How can a small protein grip a surface where greasy leucine, isoleucine and proline side chains lie among polar loop backbone and a few charges? This is the problem posed by a site on the UPF0434 protein CC117_29910, faced here by an 80-residue minibinder.

Target sequence: MSLDPLLLEILACPCPDHAPLREETLDGAPVLVCESCGLAFPVRDDIPVMLLDEAKPFPAPAGSAS

Starting binder: SRYIATLYRERGGVVEILAVFNISSESHLEIAARYMVKYYLRDLSETDVLNGLIEARRTLGRRRFRHDGNDLIWVEFQPQ

Structure prediction before any mutation:
């Protein structure tokens, strides 16, 4: 399942930076990850759940820390 | 970007955020309207939602939209 790329262009994280979100997969399920704070927001029934209470830190790849 | 649009839903006195959008152009308003209709306001036309977004941005006020007869959904713009 995937979200419309046009939608991803304008969606913002509720965090103070209102940063862009990118689509990722976590345990075989889609999530939206904030490019600033790194929280992963779940996608339920094809609907992004943009609540901070529902978000979890997205694991970083081991070789891409900066 | 120029504006942050926050989409809220109120149900039984409880308010929650449905989505947050970065709006920096008129095309962004069109995309936001399509998304809101697709996921949250499926009984409304995209044109009506778009017009409401334009008005809310101009006034920096709260613009409510009808939901399936049971909840209030509204948008609020904040300049960046």
């Amino acid at each position: 399942m995937s979200l419309d790329p046009l939608l991803l262009e304008i969606l913002a994280c509720p965090c103070p930076d209102h940063a862009p979100l990118r689509e990722e997969t976590l345990d075989g399920a889609p999530v939206l990850v904030c490019e600033s704070c790194g929280l992963a927001f779940p996608v339920r029934d094809d609907i992004p759940v943009m609540l901070l209470d529902e978000a979890k830190p997205f694991p970083a790849p081991a070789g891409s820390a900066s | 970007s120029r504006y942050i649009a926050t989409l809220y839903r109120e149900r039984g006195g409880v308010v929650e955020i449905l989505a947050v959008f970065n709006i920096s152009s008129e095309s962004h308003l069109e995309i936001a309207a399509r998304y809101m209709v697709k996921y949250y306001l499926r009984d409304l036309s995209e044109t009506d939602v778009l017009n409401g977004l334009i008005e809310a941005r101009r006034t920096l006020g709260r613009r409510r939209f009808r939901h399936d007869g049971n909840d209030l959904i509204w948008v609020e713009f904040q300049p960046q």

All structures and outcomes here are computed, so each verdict reflects a score given to a modelled interface rather than a measurement. Each trial alters the parent sequence, meaning the best design so far, and is compared with it.

Trial 1. What happens with phenylalanine in place of the binder's Ile17 and methionine in place of its Tyr35?

Result: Predicted affinity is about level, and the parent stays. On the second strand, Phe17 rests against target Pro14, Met50 and Leu51, where isoleucine only grazed the last two. On the first helix, Met35 keeps target Leu7 but trades Pro48 for Asp4. The effects may offset each other.

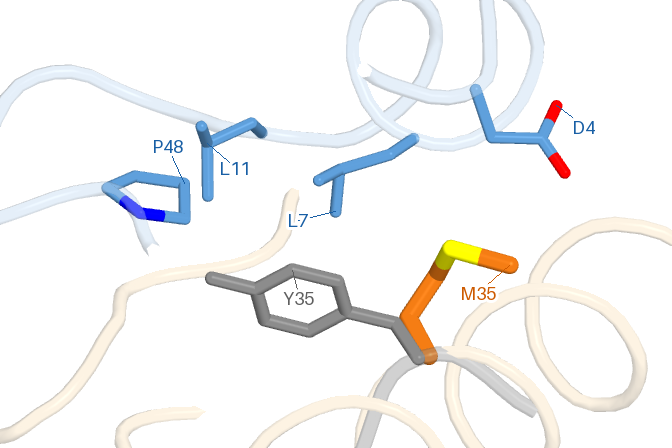
Methionine (orange) in place of Tyr35 (gray), with target Asp4, Leu7 and Pro48 (blue). In every panel, a dashed line is a polar contact in that particular model; the text goes by what most predictions agree on, which may be fewer bonds.

Trial 2. What about valine in place of Ile17 and tryptophan in place of Asn22?

Result: The score hardly moves, and neither is kept. Val17 only brushes the target. Trp22 retains asparagine's hydrogen bonds to the backbone of target Ile10 and His18, adding packing on Ala12 and His18 without evident benefit.

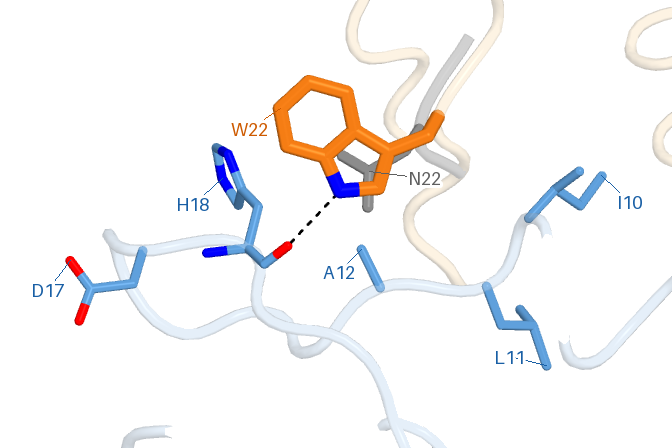
Tryptophan in place of Asn22, with target Ile10, Ala12 and His18.

Trial 3. How does leucine in place of Phe21 fare?

Result: Predicted affinity is essentially unchanged, so Phe21 stays. Both side chains reach from the second strand to target Ile10 and Leu11, suggesting that this hydrophobic contact needs no aromatic ring.

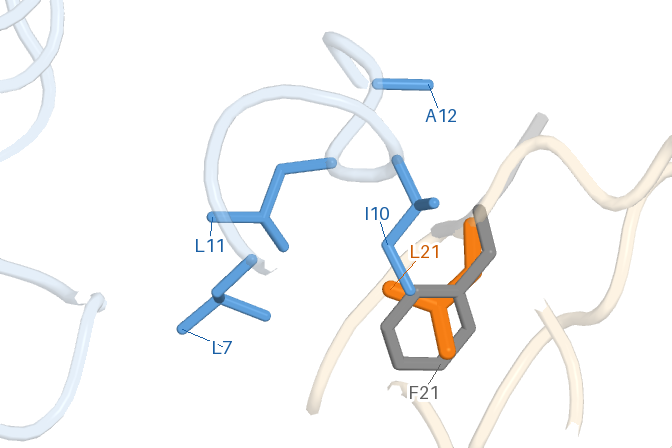
Leucine in place of Phe21, with target Ile10 and Leu11.

Trial 4. What follows from arginine in place of Asn22 and asparagine in place of Tyr39?

Result: Predicted affinity rises sharply, and this becomes the parent sequence. Arg22 keeps the bonds to target Ile10 and His18, adds others to the backbone of Glu9 and Leu11, and lies against Ala12. On the helix, Asn39 still touches target Ile47 and gains a hydrogen bond to the Pro48 backbone. Pairing with backbone groups plausibly helps, though the credit cannot be divided.

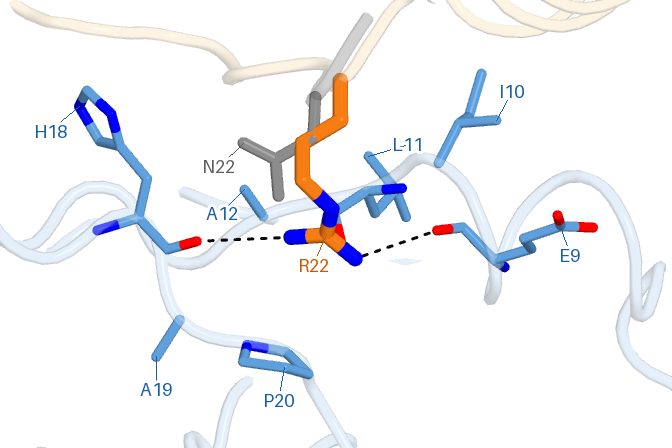
Arginine in place of Asn22, with target Glu9, Leu11 and His18.

Trial 5. What about methionine in place of Arg22 and arginine in place of Asn39?

Result: The pair is superior by the score and is carried forward. Met22 keeps the main-chain bond to target Ile10 and the Ala12 contact, but loses arginine's other hydrogen bonds. Arg39 gives up the bond to target Pro48 and lies along Ile47 and Val49, near the like-charged Arg44. Nonpolar packing may outweigh these costs.

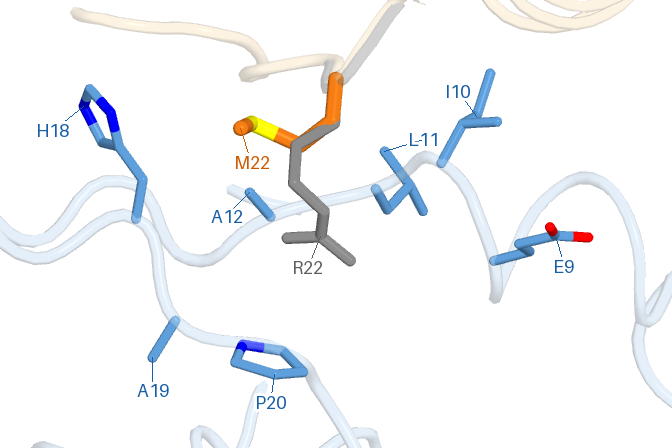
Methionine in place of Arg22, with target Ile10, Ala12 and His18.

Trial 6. What comes of isoleucine in place of both Phe21 and His28?

Result: Predicted affinity falls, and the parent stays. Both positions still meet target Ile10, but Ile21 misses target Leu11, and binder Ile31 loses target Leu7. Thinner hydrophobic coverage may be responsible.

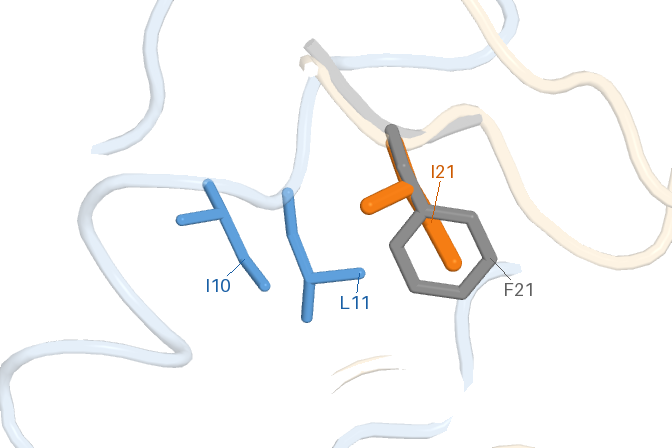
Isoleucine in place of Phe21, with target Ile10 and Leu11.

Trial 7. How does leucine in place of Tyr35 compare?

Result: It is predicted to weaken binding greatly and is dropped. In this parent, tyrosine contacts target Leu7, Ile47 and Pro48 and hydrogen-bonds to the Pro48 backbone. Leucine gains target Leu11 but loses both links to Pro48, and new bonds from binder Arg39 apparently cannot compensate. Tyr35 lacked its hydrogen bond in the starting binder, perhaps explaining why methionine was tolerated there.

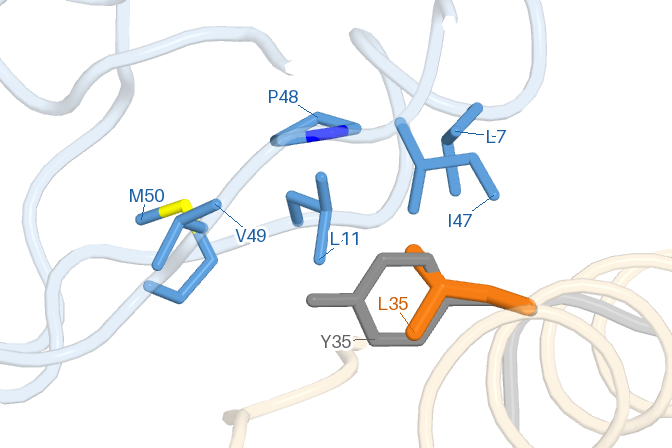
Leucine in place of Tyr35, with target Leu7, Leu11, Ile47 and Pro48.

Trial 8. What about phenylalanine in place of Tyr35 and asparagine in place of Arg39?

Result: This design is inferior by the score and is set aside. Phe35 keeps target Leu7 and Pro48 but loses Ile47 and, having no hydroxyl, the hydrogen bond. Asn39 does not reach target Val49. Either replacement could account for the decline.

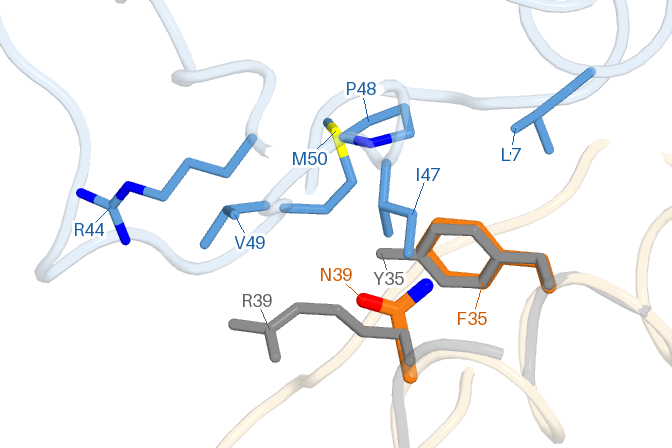
Phenylalanine in place of Tyr35 and asparagine in place of Arg39, with target Ile47, Pro48 and Val49.

Trial 9. What does methionine in place of Ile17 do?

Result: Predicted affinity holds steady, and Ile17 remains. Methionine settles against target Pro14, which isoleucine only skimmed, but binder Val20 loses that same contact, possibly an even exchange.

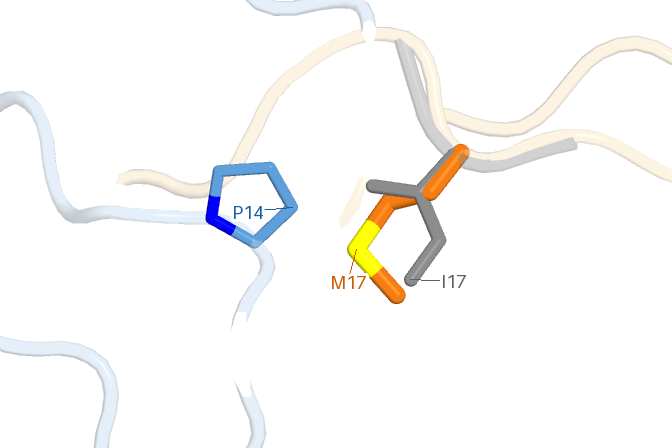
Methionine in place of Ile17, with target Pro14.

Trial 10. And asparagine in place of Leu18?

Result: The score is much the same, so the parent stands. Either residue at this second-strand position touches target Leu51, and the polar amide appears to be tolerated.

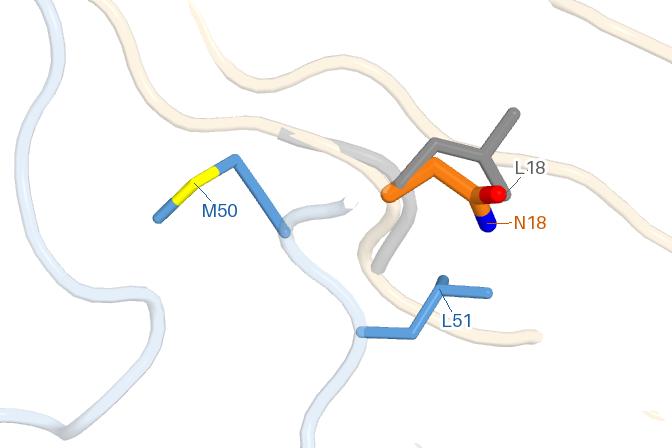
Asparagine in place of Leu18, with target Met50 and Leu51.

Trial 11. What happens with tryptophan in place of Ile31 and leucine in place of Lys38?

Result: Predicted affinity decreases, and both helix replacements are dropped. Trp31 keeps target Leu6 and Leu7 but exchanges Ile10 for the charged Asp4, perhaps a poorer partner for its ring. Closer contact between Leu38 and target Ile47, and a hydrogen bond from binder His28 to target Glu9, do not rescue the pair.

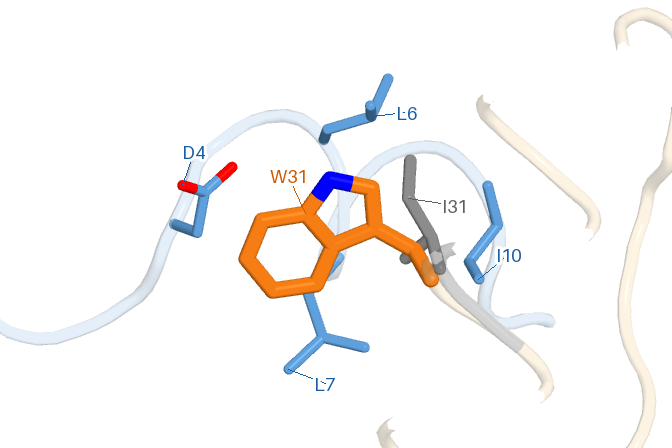
Tryptophan in place of Ile31, with target Asp4, Leu6, Leu7 and Ile10.

Trial 12. How does tyrosine in place of Val20 fare?

Result: Predicted affinity falls steeply, so Val20 stays. Tyrosine preserves the main-chain bond to target Ala12 and the packing against Ala12, Pro14 and His18. However, binder Ile4 loses target His18, suggesting that the large ring crowds this corner.

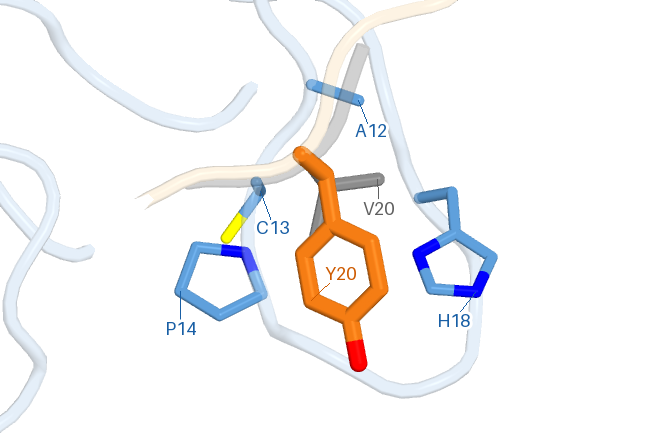
Tyrosine in place of Val20, with target Ala12, Pro14 and His18.

Trial 13. What about glutamine in place of Ile17 and tyrosine in place of Leu18?

Result: The pair is far inferior by the score and is discarded. Position 17 still only grazes the target, and position 18 still meets target Leu51, so the contacts leave the loss unexplained.

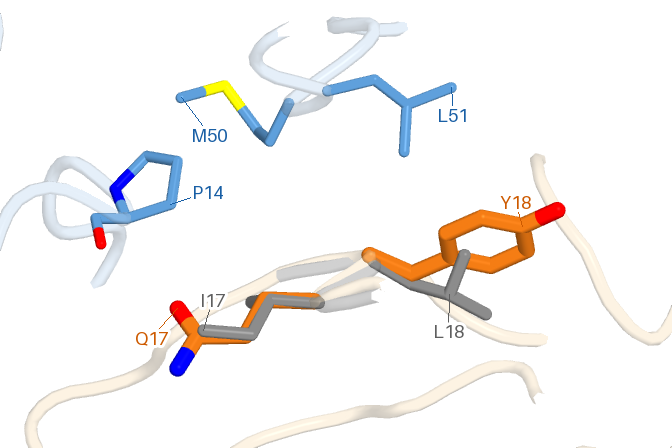
Glutamine in place of Ile17 and tyrosine in place of Leu18, with target Pro14, Met50 and Leu51.

Trial 14. What does leucine in place of Val20 do?

Result: Little changes in predicted affinity, and valine is retained. Leucine keeps the bond to target Ala12 but packs only against His18. Binder Ile4 again loses target His18, so tyrosine's penalty more likely reflects its bulk than that lost contact.

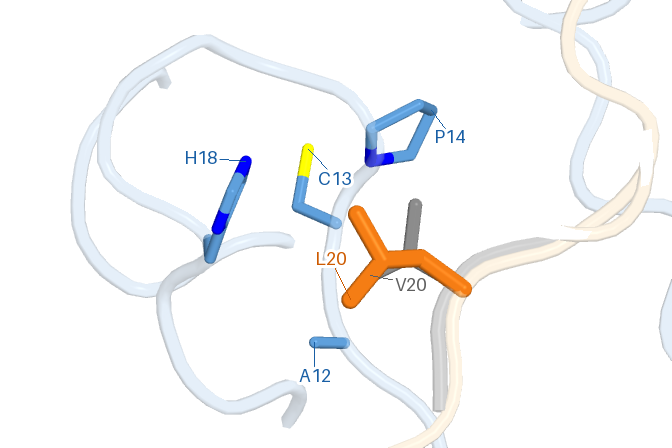
Leucine in place of Val20, with target Ala12, Pro14 and His18.

Trial 15. What follows from arginine in place of Leu18?

Result: Predicted affinity decreases greatly, and the parent stays. Arginine still touches target Leu51, but binder Val20 loses target Pro14 and binder Arg39 loses target Val49. The long, charged side chain may unsettle the wider fit.

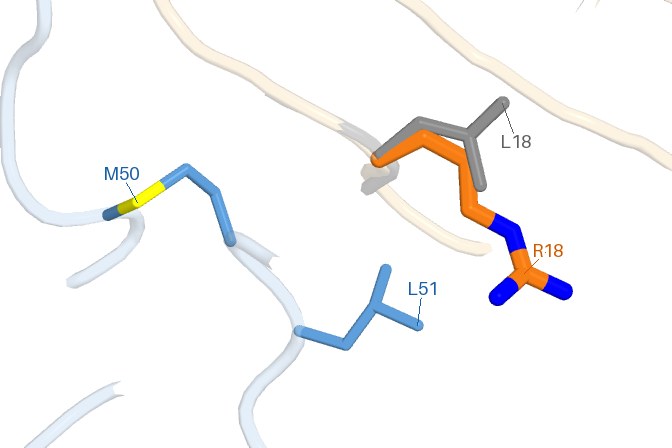
Arginine in place of Leu18, with target Met50 and Leu51.

Trial 16. How does asparagine in place of Ile4 compare?

Result: It is predicted to strengthen binding and joins the parent sequence. On the first strand, a nonpolar contact with target His18 becomes a hydrogen bond, which plausibly suits histidine's polar ring better. Binder Met22 also gains packing against target Ile10.

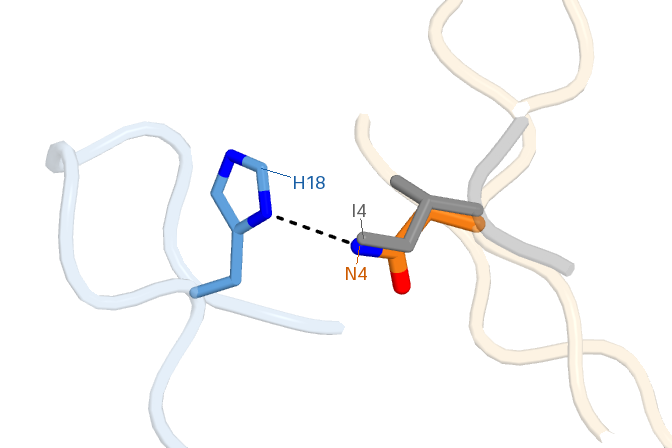
Asparagine in place of Ile4, with target His18.

Trial 17. What about serine in place of Leu18?

Result: Predicted affinity falls, so Leu18 remains. Both residues only skim target Met50 and Leu51. The cost may be indirect, since binder Asn4 loses its bond to target His18 and binder Met22 its packing on target Ile10.

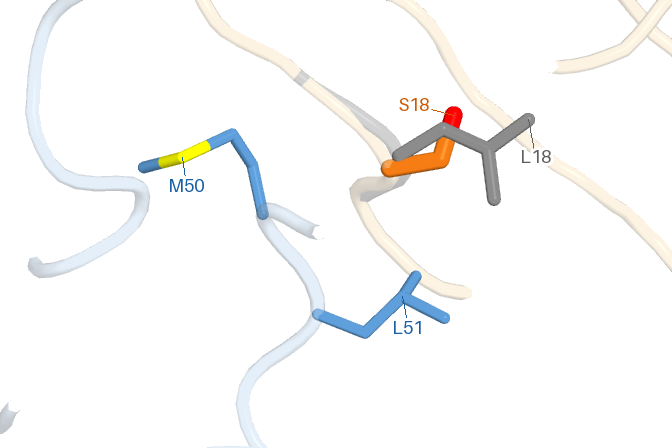
Serine in place of Leu18, with target Met50 and Leu51.

Trial 18. What comes of alanine in place of Tyr40?

Result: It is far inferior by the score and is not kept. This helix tyrosine only brushes target Leu51, and alanine makes no lasting contact. Yet binder Asn4, Ile17 and Met22 lose side-chain contacts with target His18, Pro14 and Ile10 respectively, so the ring may brace the binding face.

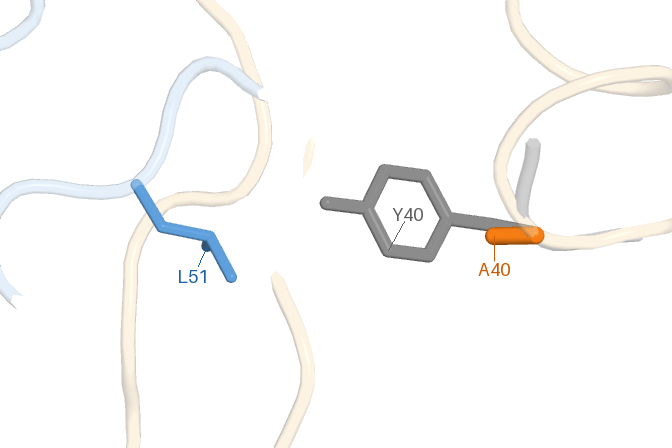
Alanine in place of Tyr40, with target Leu51.

The best design overall comes from trial 16 and is far superior to the start by the score, with a confidently predicted interface. It has asparagine in place of Ile4, methionine in place of Asn22 and arginine in place of Tyr39.

Final binder: SRYNATLYRERGGVVEILAVFMISSESHLEIAARYMVKRYLRDLSETDVLNGLIEARRTLGRRRFRHDGNDLIWVEFQPQ

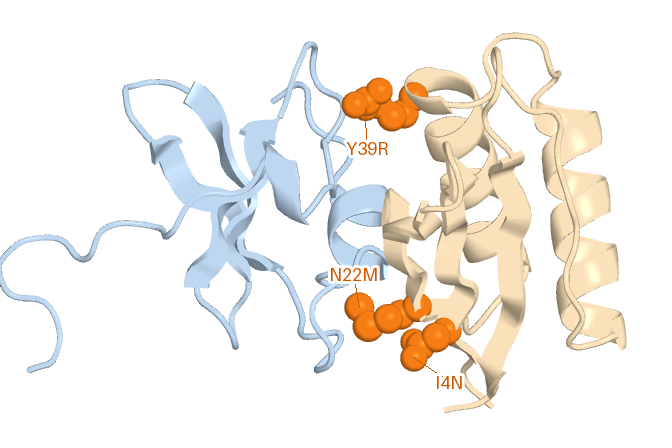
The final complex, with the target pale blue, the binder pale orange and side chains that differ from the start as orange spheres.

The predictions favor a binder strand whose backbone at positions 20 and 22 pairs with target Ala12 and Ile10. They prefer a modest aliphatic residue at 20, a hydrophobe at 21 that reaches target Ile10 and Leu11, and a hydrogen-bonding partner for target His18 at 4. On the helix, they favor isoleucine at 31 against target Leu6, Leu7 and Ile10, and tyrosine at 35 to combine packing with a bond to target Pro48. Methionine at 22 and arginine at 39 are supported as a pair.

Binder Leu18 and Tyr40 appear worth keeping despite their light contacts. For predicted affinity, the replacements most clearly to avoid are tyrosine at 20, leucine at 35, alanine at 40, and arginine or serine at 18.